# A nanobody on the acidic face of a RelE/StbE toxin

The starting design was a 113-residue nanobody with all three CDRs laid against a largely helical, acidic surface. Its target was a RelE/StbE family mRNA interferase toxin from a type II toxin-antitoxin system of Lactobacillaceae. All structures and binding outcomes here were computed, not measured.

Target sequence: MYNIKTTKLFDKRFANLGKYFLLSNDEIKEATEAIKYSIVELQQNGVLPDEYDDHVLEDEPWTGFNEYHVLDDLLVIYYRVDKKKNLRFTTITTHRELRKGNLD

Starting nanobody: DVQLQASGGGSVQAGGSLRLSCVASQNISPYARVGWYRQVPGSQRERVALIFLETITYAGSVEGRFTISRDNAKNSIYLQMNNLKPEDSAVYYCRARRRKAYWGQGTQVTVSS

In silico complex, binder last:
Amino acid sequence: MYNIKTTKLFDKRFANLGKYFLLSNDEIKEATEAIKYSIVELQQNGVLPDEYDDHVLEDEPWTGFNEYHVLDDLLVIYYRVDKKKNLRFTTITTHRELRKGNLD
Amino acid sequence: DVQLQASGGGSVQAGGSLRLSCVASQNISPYARVGWYRQVPGSQRERVALIFLETITYAGSVEGRFTISRDNAKNSIYLQMNNLKPEDSAVYYCRARRRKAYWGQGTQVTVSS
Repeated sequence: MYNIKTTKLFDKRFANLGKYFLLSNDEIKEATEAIKYSIVELQQNGVLPDEYDDHVLEDEPWTGFNEYHVLDDLLVIYYRVDKKKNLRFTTITTHRELRKGNLD
Repeated sequence: DVQLQASGGGSVQAGGSLRLSCVASQNISPYARVGWYRQVPGSQRERVALIFLETITYAGSVEGRFTISRDNAKNSIYLQMNNLKPEDSAVYYCRARRRKAYWGQGTQVTVSS
């Protein structure tokens, strides 16, 4: 099994999706479901189903981070630590926020 | 690629029922978003119903009257439409989204007064 560790930022945003993102109630339900299942998949298998489009970012400042989609414009950013068994969840974000280079 | 074939449309009087079917050419992943959309001429497609994992959602205008379901053994998605109204008249499209969206060809539903 893989170890998942989250940042305070990830935890705060996940607990308050509607506060941080302009989402309908249906979109909040959909994103919450997608995130919960993605964490279970990563813990168990270390990889996500194709539907998440998980991939490694190659551009600065996020070179080496993983990005996957939980809604069309709602993304989870994480990275692998050590020898494949530790995953660090950095944030939940949008494509626009990610382009601006802000991880804080 | 996934091909989707929609059927079951037709003409019905207000208050009637129809059952739409959508058959996929291959197995639809549980992680795919599957749903029904509808479109009247001159308007954008609107989502009617969605299944994603254990979540089912409906447009407010159809909630309580329409029921979406799926049968994974038959690669099929269904829309049971009850108590139909003239404003439900539209072309209905099924959709499955993995990384990209796959659409059925549409089936016409016409509800007369």

Numbering runs sequentially along each chain, without an antibody scheme. In CDR1, Y31 lay among target Y37, P49 and Y52, while R33 paired with target E30. CDR2 covered the helical surface around target E33, and the CDR3 arginines R97, R98 and R99 met target D72, E51 and D53. Each round made one or two replacements in the best design so far.

## CDR1 and CDR2 along the helical face

Round 1 combined Y31N and E54G. Binder Y31 had packed against target Y37, E41, P49, E51 and Y52, hydrogen-bonding to E41, while binder E54 had hydrogen-bonded to target Y37. The predicted effect was a large reduction in binding. No reliable pose emerged. I suspected the lost ring, though the pair could not be separated.

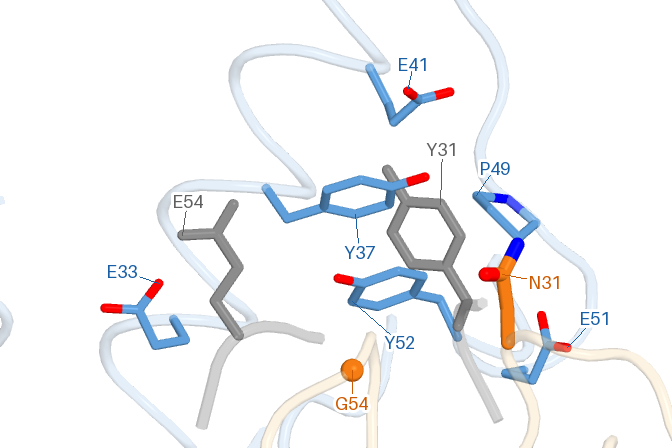
Y31N and E54G near target E33, Y37, E41 and Y52, with old side chains gray, new ones orange and target residues blue. In every panel, a dashed line is a polar contact in that particular model; the discussion ignores those that don't recur across predictions.

Round 2 tried Y58L, at a CDR2 tyrosine that had only grazed target D26. It gave a severely compromised computed affinity. The leucine made no lasting contact, and binder T55 gained packing against target E33. These contacts did not explain the loss.

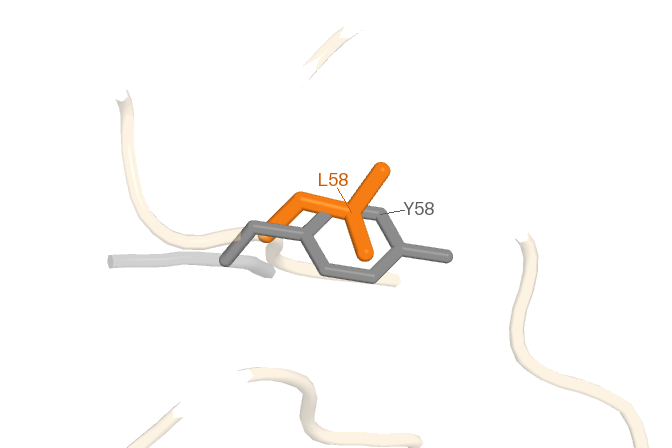
Y58L, with no target residue near enough to draw.

## Beside target D72 and E33

Round 3 introduced R97H where the CDR3 arginine had formed a salt bridge with target D72. The modelled verdict was a major impairment. The nanobody could not be placed with confidence, plausibly because histidine, shorter and mostly neutral, was a poor partner for the aspartate.

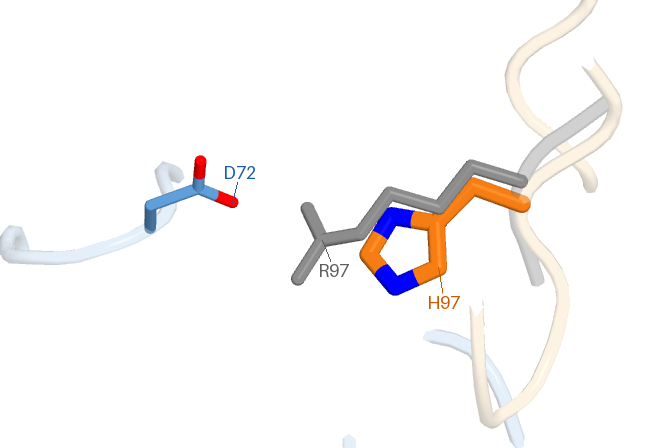
R97H beside target D72.

Round 4 paired E54D with R97K. Binder E54 had bonded to target Y37 while lying near the like charge of target E33, and binder R97 had bridged to target D72. Following these replacements, the nanobody was expected to bind more tightly, and both were carried forward. The lysine kept the bridge. The aspartate kept the bond to Y37 and added a backbone hydrogen bond to E33, although their charges stayed close. That bond may have helped, but neither replacement was tested alone.

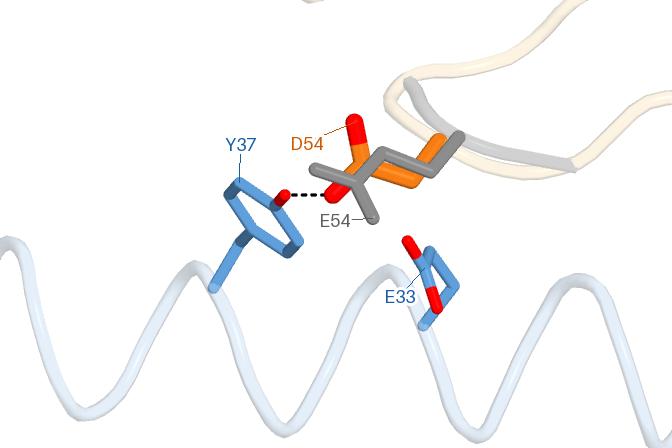
E54D beside target E33 and Y37.

## Around target Y37

Round 5 tested Y31D, at the tyrosine lodged among target Y37, E41, P49, E51 and Y52. The model estimated that binding was greatly diminished. It found no dependable pose, probably because aspartate offered little packing surface and brought negative charge toward the target's glutamates.

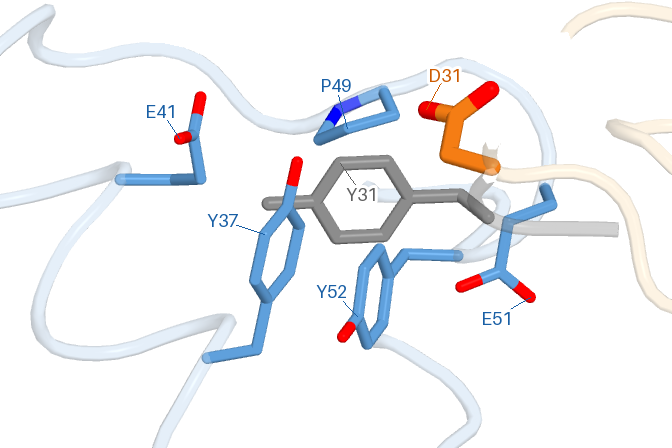
Y31D among target Y37, E41, P49, E51 and Y52.

Round 6 brought L53I and D54L. Both original residues had touched target E33 and Y37, the leucine by packing and the aspartate by hydrogen bonds. Relative to the best design so far, predicted binding fell steeply. The pose became uncertain; either altered branching at binder position 53 or the lost polar group at 54 could have been responsible.

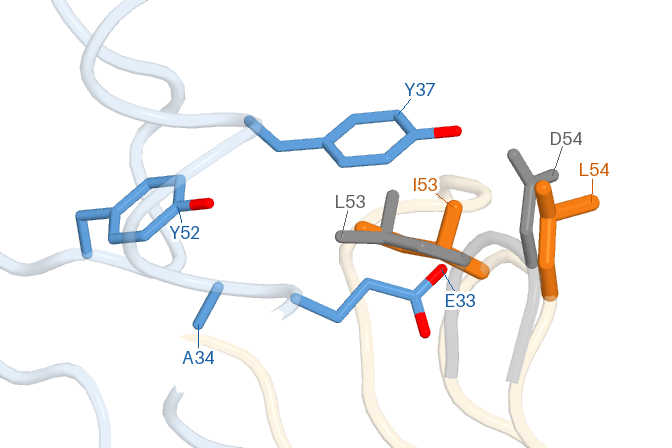
L53I and D54L near target E33, A34, Y37 and Y52.

## The CDR2 turn and the CDR3 edge

Round 7 made T55L, where the threonine had rested against target K29 and E33. It gave an improved computed affinity and was kept alongside E54D and R97K. The leucine covered target K29, E30 and E33, with a backbone hydrogen bond to E33. Binder R47 gained a salt bridge to target D26, against which binder T57 no longer packed. The larger aliphatic group probably suited the methylene stems of these charged helix residues.

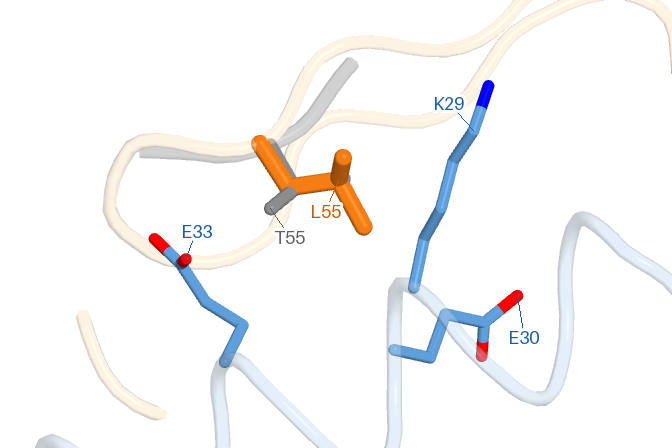
T55L against target K29, E30 and E33.

Round 8 combined D54F and R99K. Binder D54 had bonded to target E33 and Y37; binder R99 had bridged to target D53 and bonded to the backbone of target D50. The prediction was an impairment. The phenylalanine kept the backbone bond but traded the Y37 hydrogen bond for packing, and the lysine kept its bridge but only packed against D50. Binder R47 also released target D26, and binder F52 left target E30. The cost may have been spread over these losses.

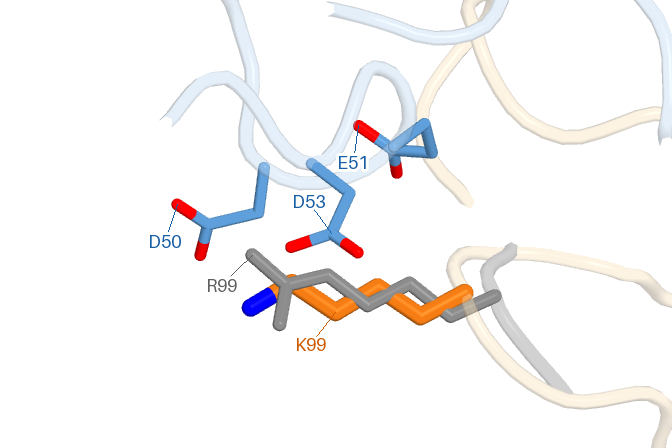
R99K near target D50, E51 and D53.

## The carboxylates facing CDR1 and CDR3

Round 9 tried R33L. The arginine had bridged to target E30 and hydrogen-bonded to the backbone of target V70. With this replacement, the nanobody was expected to bind far less tightly. No convincing pose remained, consistent with leucine's inability to make either polar interaction.

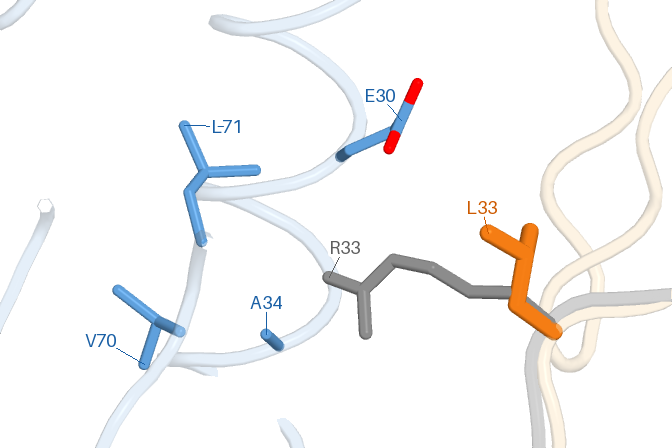
R33L laid onto the earlier design's pose, near target E30, A34, V70 and L71.

Round 10 paired S29N with K97D. The serine had hydrogen-bonded to target E51, and the lysine had bridged to target D72. The model estimated a sharp drop in binding. The asparagine kept its bond, but the aspartate found no stable partner. Binder Y31 slipped off target Y37, and binder R98 and R99 lost their bonds to target D50. Charge reversal seemed the likelier cause, though it was not isolated.

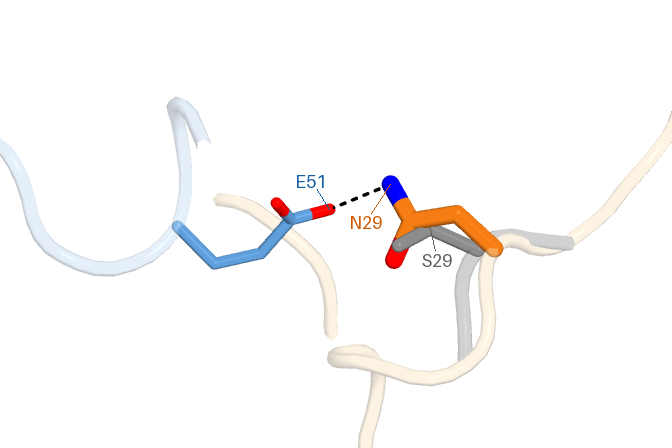
S29N beside target E51.

Round 11 introduced R33K and R98Y. Binder R33 had linked target E30 and V70, while binder R98 had bridged to target D50 and E51. Their predicted effect was to reduce binding greatly. The lysine held E30 but missed the V70 backbone, and the tyrosine merely leaned on E51. Either site may have needed arginine's ability to engage several acceptors at once.

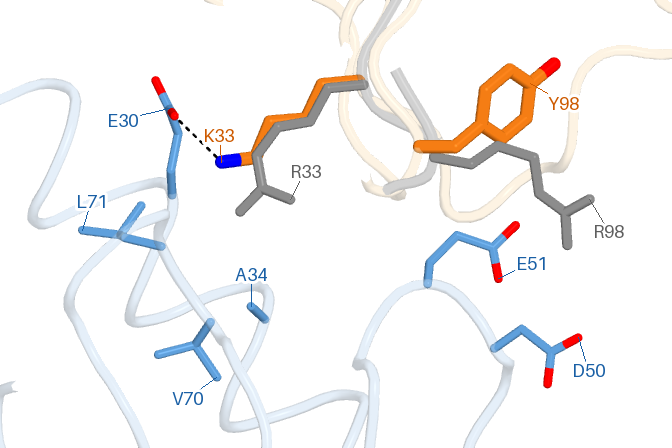
R33K and R98Y with target E30, D50, E51 and V70.

Round 12 combined S29N and R98H, at the serine bonded to target E51 and the arginine bridging target D50 and E51. Together they gave a much poorer computed affinity. Both new residues packed against E51 and the asparagine retained the hydrogen bond, but the salt bridges vanished and binder Y31 lost target Y37. The missing charge was a plausible cause, with the asparagine possibly contributing.

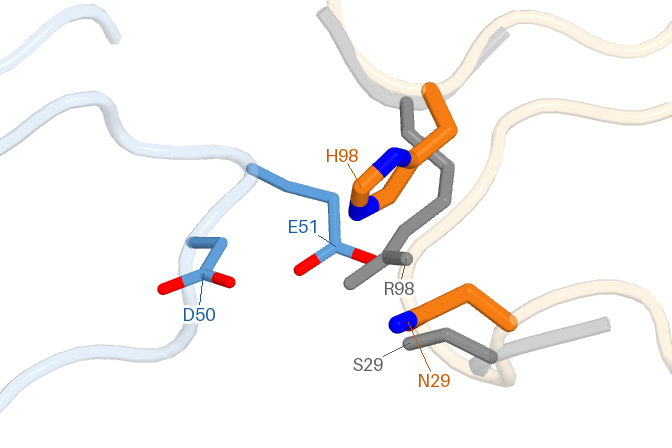
S29N and R98H near target D50 and E51.

Round 13 tested Y31A with R98Y, changing the ring seated between target Y37 and Y52 and the arginine paired with target D50 and E51. The modelled verdict was a severe impairment. The alanine scarcely reached E51, and the new tyrosine only packed against it. Hydrogen bonds from binder D54, L55 and R99 also disappeared, suggesting that the wider interface had loosened.

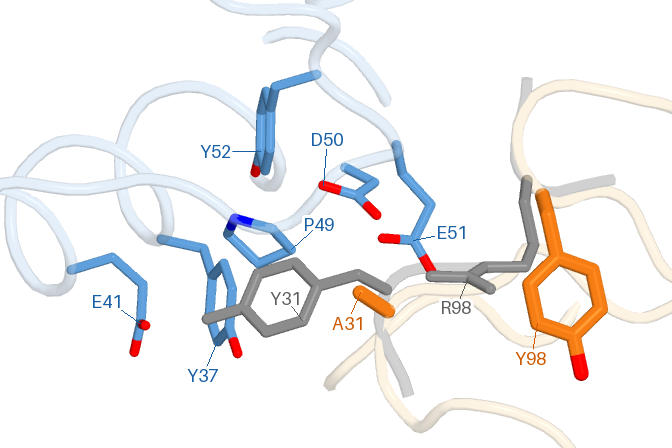
Y31A and R98Y with target Y37, E41, D50, E51 and Y52.

Round 14 made S29D, at the serine that had hydrogen-bonded to target E51. Afterward, the nanobody was expected to bind much more weakly. The aspartate pressed against E51 without that bond, binder Y31 lost target Y37, and binder R99 lost the backbone of target D50. Repulsion between the carboxylates probably disturbed the neighboring contacts.

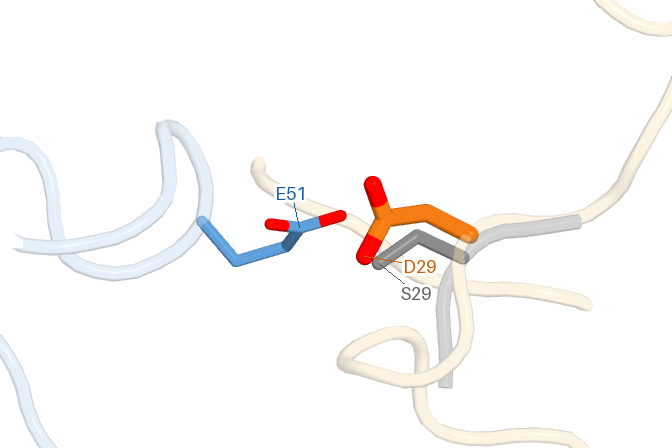
S29D beside target E51.

## The helix at target E30 and E33

Round 15 tried L55F, where the leucine had covered target K29, E30 and E33. The model estimated that this diminished binding. The ring lay against target D26, K29 and E30, giving up E33. Binder T57 regained D26, but binder R47 lost its bridges to D26 and E30, and binder L50 came off E30. The bulkier group apparently shifted the local fit.

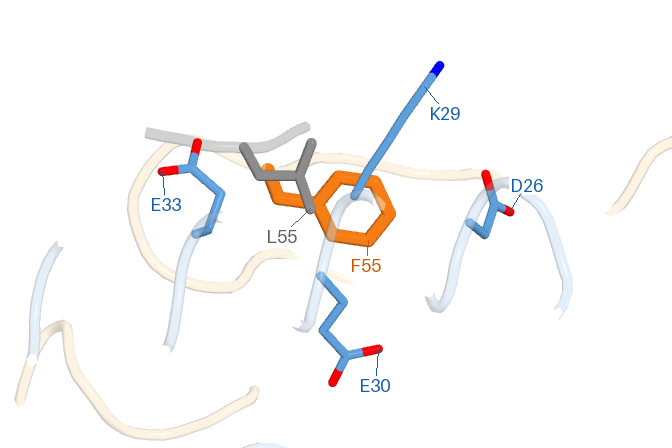
L55F against target D26, K29, E30 and E33.

Round 16 paired L53P with D54N, at residues that had respectively packed against and hydrogen-bonded to target E33 and Y37. The predicted result was far weaker binding than in the best design so far. No trustworthy pose was found. Proline may have distorted the turn, but its effect could not be separated from the asparagine's.

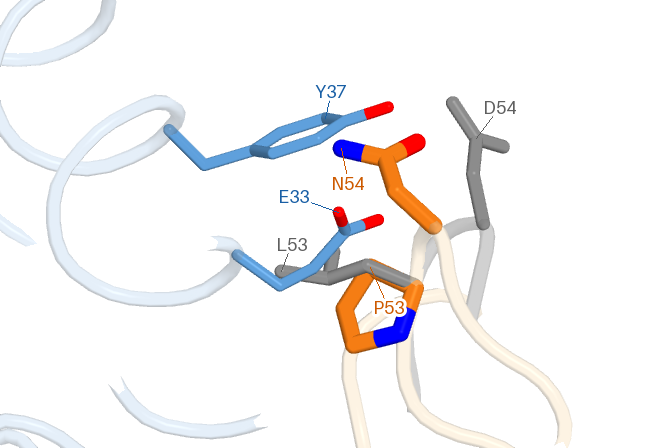
L53P and D54N laid onto the earlier design's pose, beside target E33 and Y37.

Round 17 introduced R33H at the arginine spanning target E30 and the V70 backbone. It left the computed affinity badly compromised. As with leucine, the binding geometry was unresolved; histidine presumably lacked both the reach and the dependable charge.

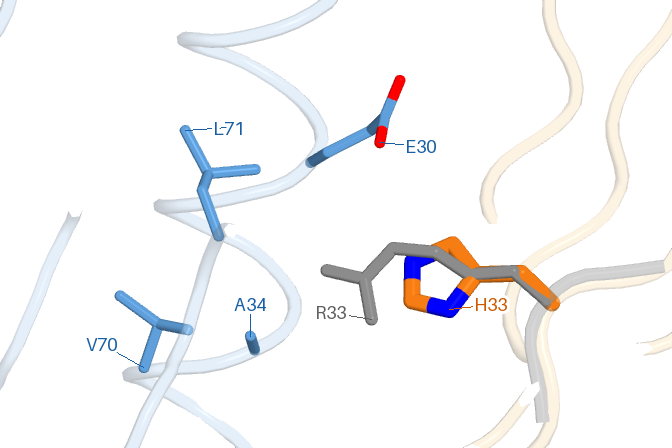
R33H laid onto the earlier design's pose, near target E30, A34, V70 and L71.

Round 18 tested F52L, whose original ring had lain across target E30, E33 and A34. The prediction was a heavy loss of binding. The complex had no well-defined pose, suggesting that leucine could not fill the space that the small target A34 left on the helix.

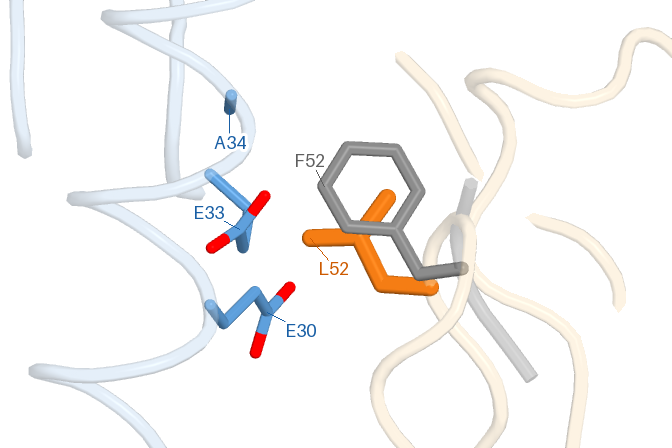
F52L against target E30, E33 and A34.

## The whole interface

The best design overall came from round 7 and carried E54D, T55L and R97K. Its predicted binding was far better than that of the start, and its interface was modelled with confidence.

Final nanobody: DVQLQASGGGSVQAGGSLRLSCVASQNISPYARVGWYRQVPGSQRERVALIFLDLITYAGSVEGRFTISRDNAKNSIYLQMNNLKPEDSAVYYCRAKRRKAYWGQGTQVTVSS

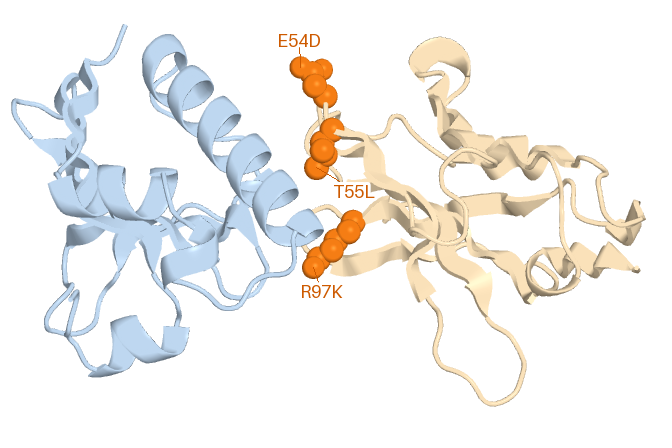
The final complex, with the target pale blue, the binder pale orange and the side chains of E54D, T55L and R97K as orange spheres.

The predictions favored a binder with aromatic anchors surrounded by positive charge. Binder Y31 filled the patch between target Y37 and Y52, and binder F52 covered target A34, with binder L53 packing alongside. At binder position 55, leucine did better than threonine or phenylalanine. Arginine was preferred at 33, where it reached both target E30 and the V70 backbone. The best design also kept long cations at binder 47, 97, 98 and 99 and short polar residues at 29 and 54, although 47 was never varied and 53, 54, 98 and 99 changed only in paired replacements.

The predictions argued against shrinking the aromatic anchors, placing acids at binder 29 or 31, and substituting histidine for a salt-bridging arginine. They also favored keeping binder Y58, despite how little of the target it touched.